# A helical minibinder against a Rothia tetratricopeptide repeat protein

The starting design is a 67-residue minibinder that lays two helices across the N-terminal part of a tetratricopeptide repeat protein from Rothia and ends in an acidic tail.

Target sequence: WSNITRDDDPAVYARAQLYLGIAYKKQGNLLQAINTWIKVHSDENPEAYARAQFNLGNTYNGLDMSKQAIEAWSKVRHDKDPKAYARAQFRLGIAYEKQGKQDQAIEAWSKVRHDKDPKAY

Starting design: MSLKERRKLLYKLLLIKAPAYAKNRDSMTPAQIKDAKMAIKKLVEQIDEVIALEEAAGGDSDDDDDQ

Predicted starting complex, target first:
């Protein structure tokens, strides 16, 4: 893979790929959006990676590709982007419920509001 | 120009510059490659800045392109 160089600034390269994918999706070019976001690497920019995986999940889901959507949303890590994580877990819950996997759906939805536990304060 | 309109313009510019660079890189001089990379880097930094300003102004908006 060699569309935009990562040699000079890997963190900026990851951001460029995230934003380029968003721009392709806004044009309706979903396949190019997907191909762009899969080039975002977590070790180069974990925050861009989390957002890229969330957007991948949403795009796969819109194409009725549930397996790929679940895989992408499952890669969104809480410690790098808690907002994206909560949104990904909500979407995972919906996807599991549609598959009849109620226990996995409940587990995913339980993770959506873990930072603001009233009993902890 | 609103922050959302500015962000949309920056996305459009990125869609012009990044594919053009990728398509033409093998025929470019080292100086042309350096200039093209810097232009794309500046666009990315401008998008980052606009998103940060939107988050400061609106908080939990659709600034992450939530689809």
């Amino acid at each position: 893979w060699s569309n935009i160089t990562r040699d000079d600034d890997p963190a900026v390269y990851a951001r460029a790929q995230l934003y380029l994918g968003i721009a392709y999706k806004k044009q309706g070019n979903l396949l190019q959006a997907i191909n762009t976001w899969i080039k975002v690497h977590s070790d180069e920019n974990p925050e861009a990676y989390a957002r890229a995986q969330f957007n991948l999940g949403n795009t796969y889901n819109g194409l009725d590709m549930s397996k790929q959507a679940i895989e992408a949303w499952s890669k969104v890590r809480h410690d790098k982007d808690p907002k994206a994580y909560a949104r990904a877990q909500f979407r995972l819950g919906i996807a599991y419920e549609k598959q009849g996997k109620q226990d996995q759906a409940i587990e995913a939805w339980s993770k959506v509001r873990h930072d603001k536990d009233p009993k902890a304060y | 120009m609103s922050l959302k309109e500015r962000r949309k313009l920056l996305y459009k510019l990125l869609l012009i510059k990044a594919p053009a660079y990728a398509k033409n890189r093998d025929s470019m001089t080292p100086a042309q490659i350096k200039d093209a990379k810097m232009a794309i880097k500046k666009l990315v930094e401008q998008i980052d800045e606009v998103i940060a300003l939107e988050e400061a102004a609106g908080g939990d908006s659709d600034d992450d392109d939530d689809q």

On binder helix 1, Y11, L14, L15 and A18 cover a largely hydrophobic patch between target Y19 and Q27. On helix 2, V44, I47, D48 and I51 gather around target Y19, while binder K37, K41 and D48 form salt bridges with target D8, D9 and R15, respectively. All structures and outcomes here are computed predictions, not experimental measurements.

## The two helices around target Y19

The first design makes the replacements Y11H+L15G+A18M in the binder. Y11 rests against target Y19, I22, A23 and K26, L15 against target A23, Y24 and Q27, and A18 against target L20. This combination comes out behind the start in the prediction, with no reliable placement on the target. Lost hydrophobic surface and a helix-loosening glycine are plausible causes, though the three effects cannot be separated.

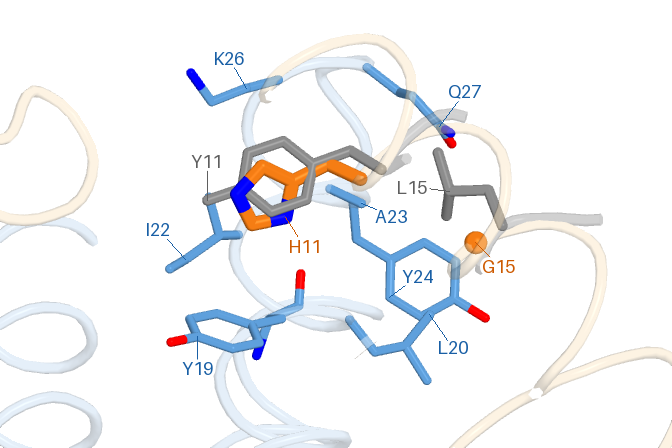
Y11H and L15G near target Y19, A23, Y24 and K26, with old side chains in gray, new ones in orange and target residues in blue. Each close-up shows one of several predicted models, with close polar atoms joined by dashes; the description keeps to bonds found in a majority of the models.

V44L enlarges a valine that sits among target R15, A16 and Y19. The design is expected to be a weaker binder than the start. Its binding position is uncertain, but since leucine keeps the hydrophobic character, the likely problem is size or shape in a snug space.

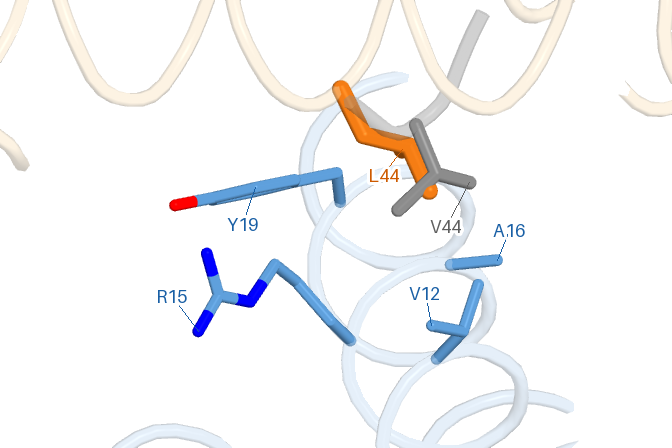
V44L beside target V12, R15, A16 and Y19.

L15M+K41R+Q67A alters the leucine on target A23, Y24 and Q27, the lysine on target D9 and V12, and a terminal glutamine that grazes target K25. It scores about level with the start, which remains the running best. The binder now sits elsewhere, with M15 on target V112, R113 and Y121 and R41 paired with target E97. The tie therefore says little about whether the original site accepts these residues.

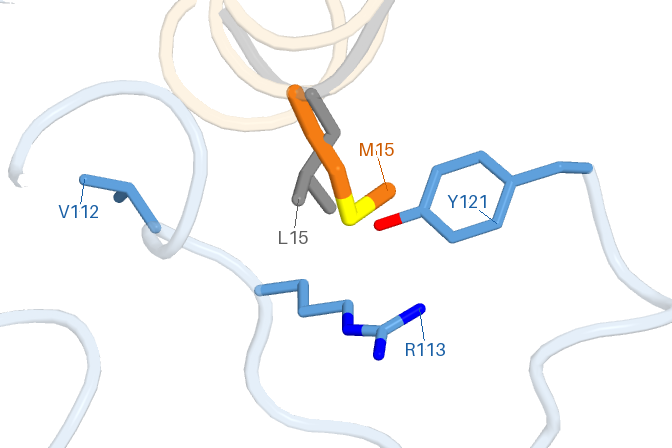
L15M near target V112, R113 and Y121, with the old binder laid onto the new pose.

Y11F removes only the hydroxyl from the ring lying on target Y19, I22, A23 and K26. The prediction puts it far behind the start, and no dependable pose emerges. The hydroxyl appears to matter, perhaps by suiting the polar edge of the patch, although no modelled hydrogen bond explains so large a loss.

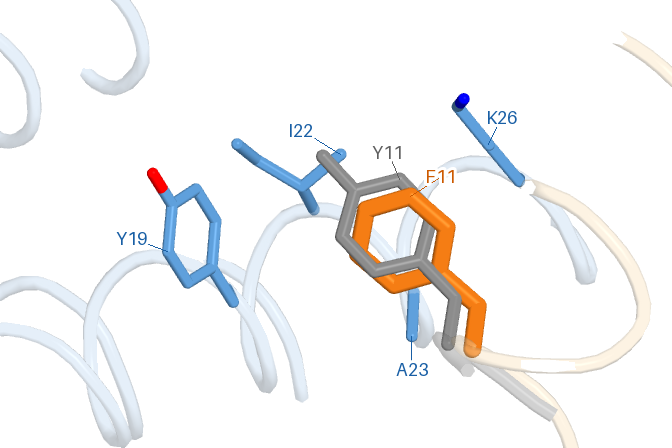
Y11F beside target Y19, I22, A23 and K26.

In L14R+A18D+Q67L, the outgoing L14 touches target Y19 and L20, A18 touches target L20, and Q67 just reaches target K25. The result scores far below the start and cannot be placed with confidence. Two charges facing a hydrophobic patch would be costly to strip of water, which is a likely explanation.

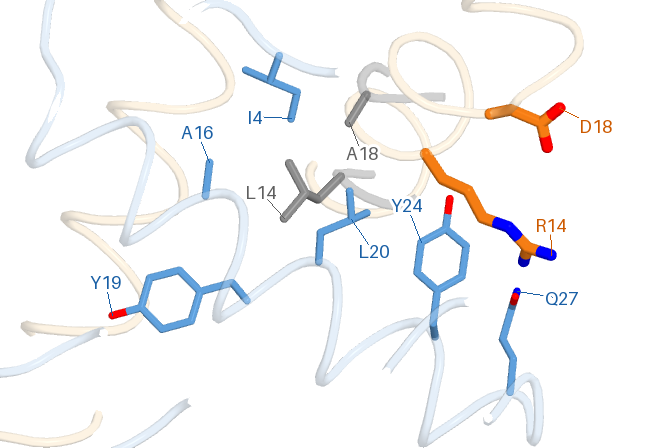
L14R and A18D near target Y19, L20 and Y24, with the variant laid onto the earlier pose.

## Helix 2 and the edges of the patch

K37S+E55M+D66R replaces a lysine that touches target T5 and pairs with target D8, a glutamate with no lasting contact, and an aspartate that brushes target R91. The prediction is essentially unchanged, so the start is kept. Binder S37 hydrogen-bonds to target T5, and binder A22 picks up target W1. These contacts may offset the lost salt bridge, or that bridge may contribute little.

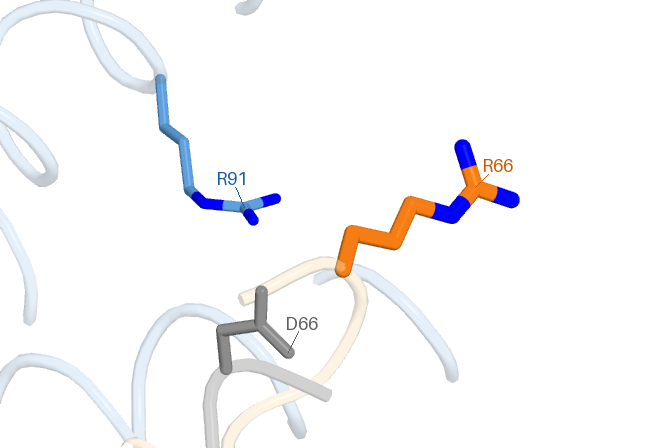
D66R near target R91, with the old binder laid onto the new pose.

Next is P19M+V44D+D65I. Binder P19 lightly touches target Y24, V44 nestles against target R15, A16 and Y19, and D65 has no regular partner. This design is expected to be a much weaker binder than the start, and it has no clear pose. Burying a carboxylate at position 44 is the probable cost, even with target R15 nearby, but the other replacements may contribute.

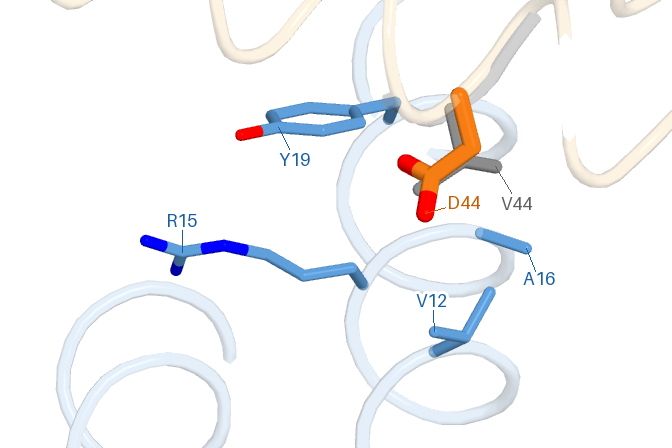
V44D among target V12, R15, A16 and Y19, with the variant laid onto the earlier pose.

L15E+I47V+I51V puts a charge in place of the leucine on target A23, Y24 and Q27, and shortens both isoleucines on target Y19. It scores below the start. There is no trustworthy pose to inspect, but each replacement removes nonpolar surface, so thinner packing is a reasonable guess.

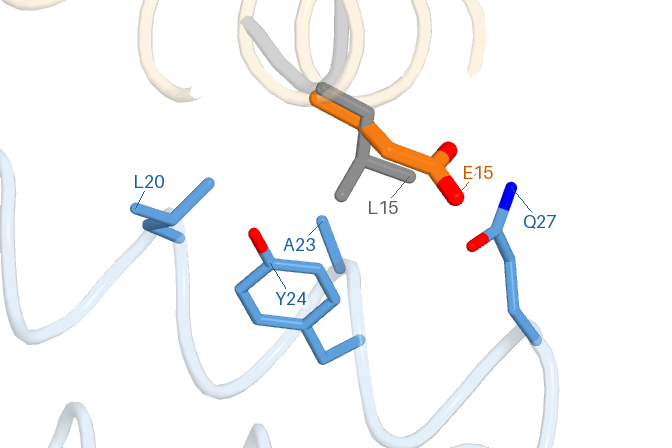
L15E near target L20, A23, Y24 and Q27, with the variant laid onto the earlier pose.

K8L changes a helix 1 lysine that makes no sustained contact with the target. It comes out far ahead of the start in the prediction and becomes the running best. The new L8 lies against target K26. Leucine can pack along the hydrocarbon stem of a lysine, and the replacement also removes a positive charge where binder R7 already sits close to target K26. Both effects probably help.

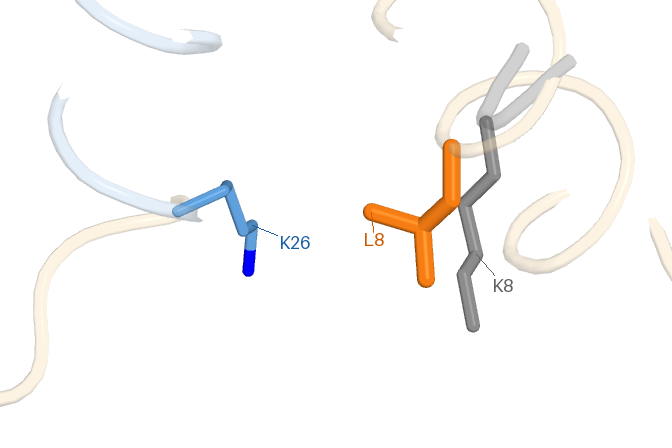
K8L beside target K26.

## The tail and the surface around target F54

On the K8L background, I33T+E55D+D64Q changes two helix 2 residues without stable contacts and a tail aspartate that hydrogen-bonds to target N58. The design scores below the running best. None of the new residues holds on to the target. Losing the hydrogen bond could account for this, as could the lower helix propensity of threonine and aspartate.

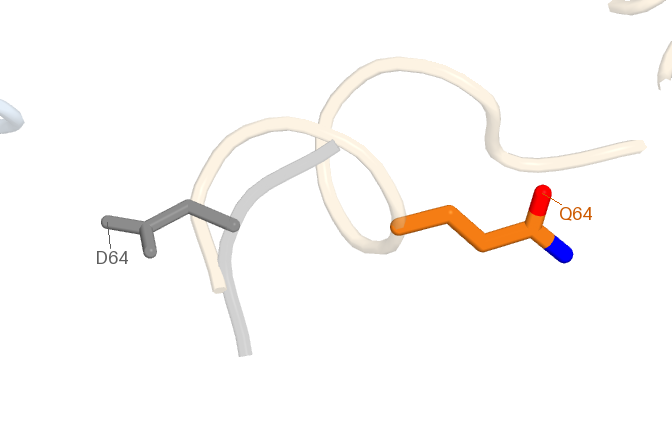
D64Q, with the old binder laid onto the new pose and no target residue close enough to draw.

D62F+D63K+D66E reworks the tail's short helix. D62 skims target F54 and R87, D63 touches target I22 and pairs with target K26, and D66 pairs with target R91. This design is expected to be a stronger binder, and all three replacements join K8L in the running best.

Binder F62 settles among target R51, F54, K83, A84 and R87. E66 touches target F54 and bridges to both R87 and R91, while K63 only grazes target R87 and binder D65 takes over the contact with target I22. An aromatic ring plausibly suits this surface of phenylalanine and long side-chain stems, and glutamate reaches farther than aspartate, but no single replacement can be credited.

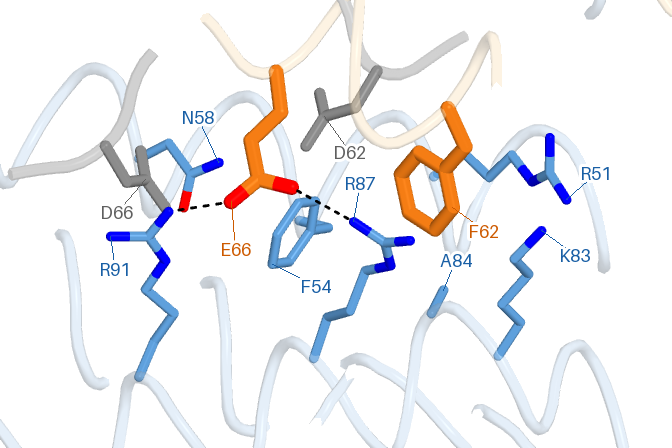
D62F and D66E with target R51, F54, K83, A84, R87 and R91.

## The central patch and its flanks

Y11F+V44I+D48E changes three neighbors of target Y19. Y11 also touches target I22, A23 and K26, and V44 also touches target V12, R15 and A16. D48 hydrogen-bonds to target Y19 and pairs with target R15. In the prediction, the design falls far behind the running best. The binder moves, putting F11 on target F90, V112 and Y121, I44 on target F90 and W109, and E48 on target I94. Each replacement looks conservative, so the original site seems to demand precise geometry; Y11F was already costly alone.

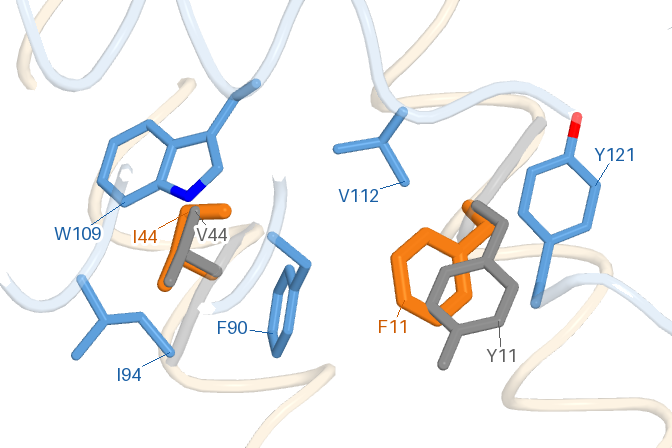
Y11F and V44I near target F90, W109, V112 and Y121, with the old binder laid onto the new pose.

L14S swaps the leucine covering target Y19 and L20 for a small polar residue. It scores below the running best. Again the pose changes, and S14 ends up against target F90. This suggests that the leucine's hydrophobic bulk helps hold helix 1 at the original site.

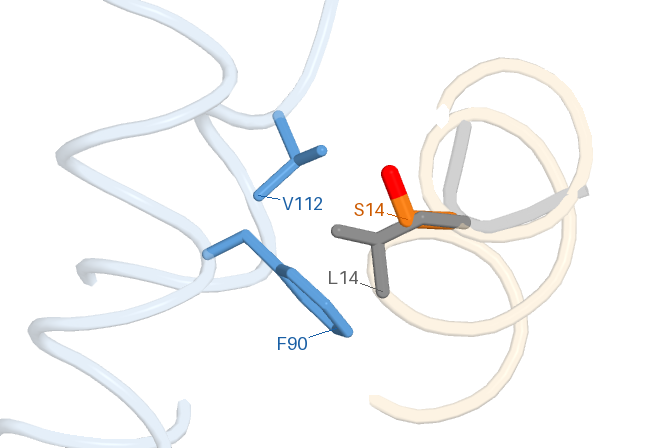
L14S near target F90 and V112, with the old binder laid onto the new pose.

Y21E+D60W+K63D involves both flanks: Y21 leans on target W1, loop residue D60 pairs with target K83 and R87, and K63 brushes target R87. The design is expected to bind much more weakly than the running best, and its placement is unresolved. Giving up an aromatic contact together with the loop's salt bridges is a likely reason, though their shares are unknown.

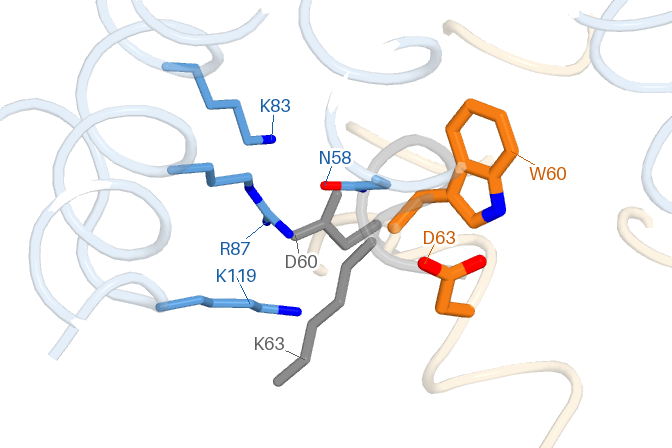
D60W and K63D near target N58, K83, R87 and K119, with the variant laid onto the earlier pose.

In K4R+P19T+T29S, neither K4 nor T29 has a persistent target contact, and binder P19 only skims target Y24. This one comes out ahead in the prediction, and all three replacements are carried forward. The contacts do not explain the gain: R4 and S29 stay free, T19 still skims target Y24, and binder D48 even loses its packing against target Y19. Removing a proline may steady helix 1, but that is not tested separately.

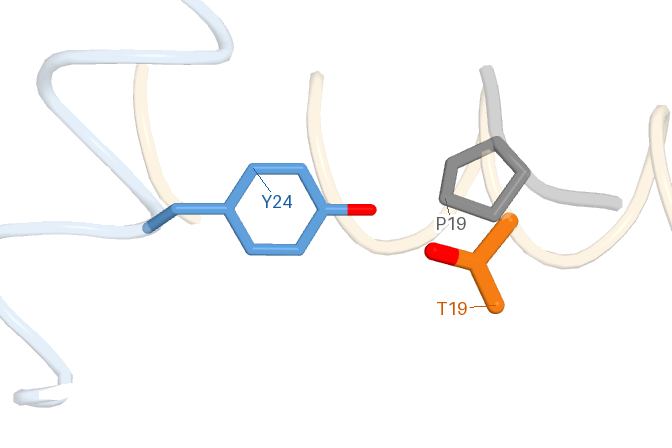
P19T beside target Y24.

A18G+K41M+I47V changes the alanine on target L20, the lysine paired with target D9 and an isoleucine on target Y19. It scores far below the running best. G18 loses contact, M41 rests on target V12 without the salt bridge, and V47 still reaches target Y19. The missing charge pair, reduced packing and a flexible glycine within a helix could all contribute.

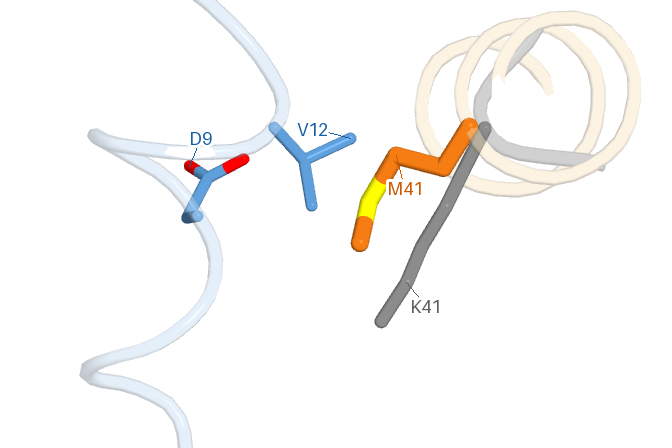
K41M near target D9 and V12.

Y11F+K63L+D65S replaces the tyrosine on target Y19, I22, A23 and K26, the lysine now resting on target R87, and the aspartate that touches target I22 and pairs with target K26. The prediction leaves it far behind the running best. F11 keeps only target Y19 and I22, L63 turns to those same residues, and S65 hardly reaches target K26. Binder D60 also loses its bridge to target K83, and E66 loses target F54 and R87. The tail seems to be drawn off its site, probably adding to the penalty seen with Y11F alone.

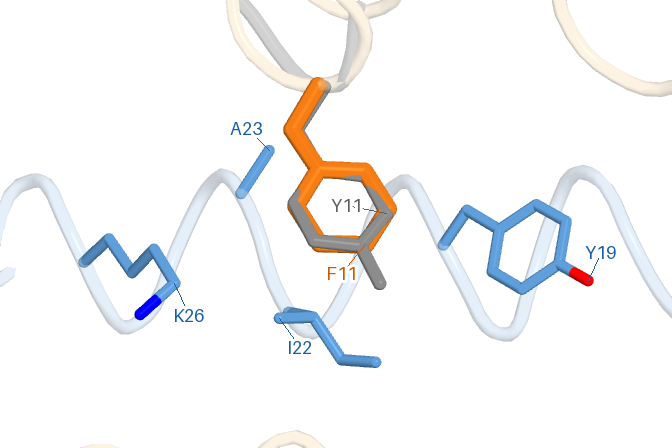
Y11F with target Y19, I22, A23 and K26.

## The whole interface

The best design overall is K4R+K8L+P19T+T29S+D62F+D63K+D66E. It scores far above the start, and its interface is predicted with confidence.

Final design: MSLRERRLLLYKLLLIKATAYAKNRDSMSPAQIKDAKMAIKKLVEQIDEVIALEEAAGGDSFKDDEQ

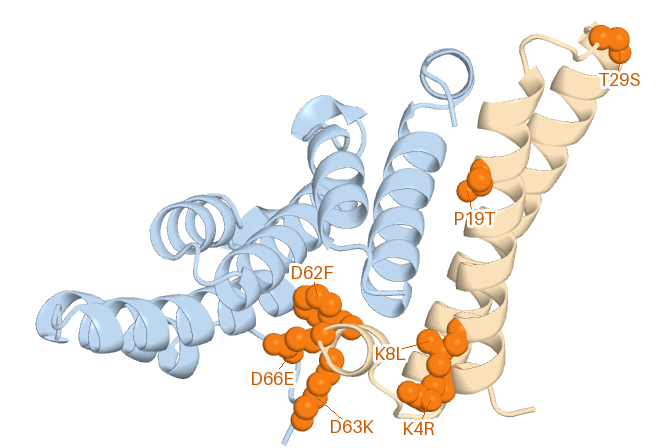
The final complex, with the target in pale blue, the binder in pale orange and side chains that differ from the start as orange spheres.

The predictions favor a closely fitted hydrophobic center over target Y19, L20 and A23, supplied by binder Y11, L14, L15, A18, V44, I47 and I51. Single replacements give the firmest preferences: tyrosine over phenylalanine at 11, leucine over serine at 14, valine over leucine at 44, and leucine over lysine at 8, beside target K26.

Around that center they favor complementary charges, with binder K41 facing target D9, D48 facing target R15, and acidic residues at 60, 65 and 66 facing target K83, K26 and the R87 and R91 pair. An aromatic residue at 62, against target F54, completes a second patch. These preferences come from combined replacements and are less certain, as is the case for dropping the proline at binder position 19.

What the predictions suggest avoiding is charge or glycine on the central hydrophobic face, trimming the side chains around target Y19, and tail changes that break up its salt bridges.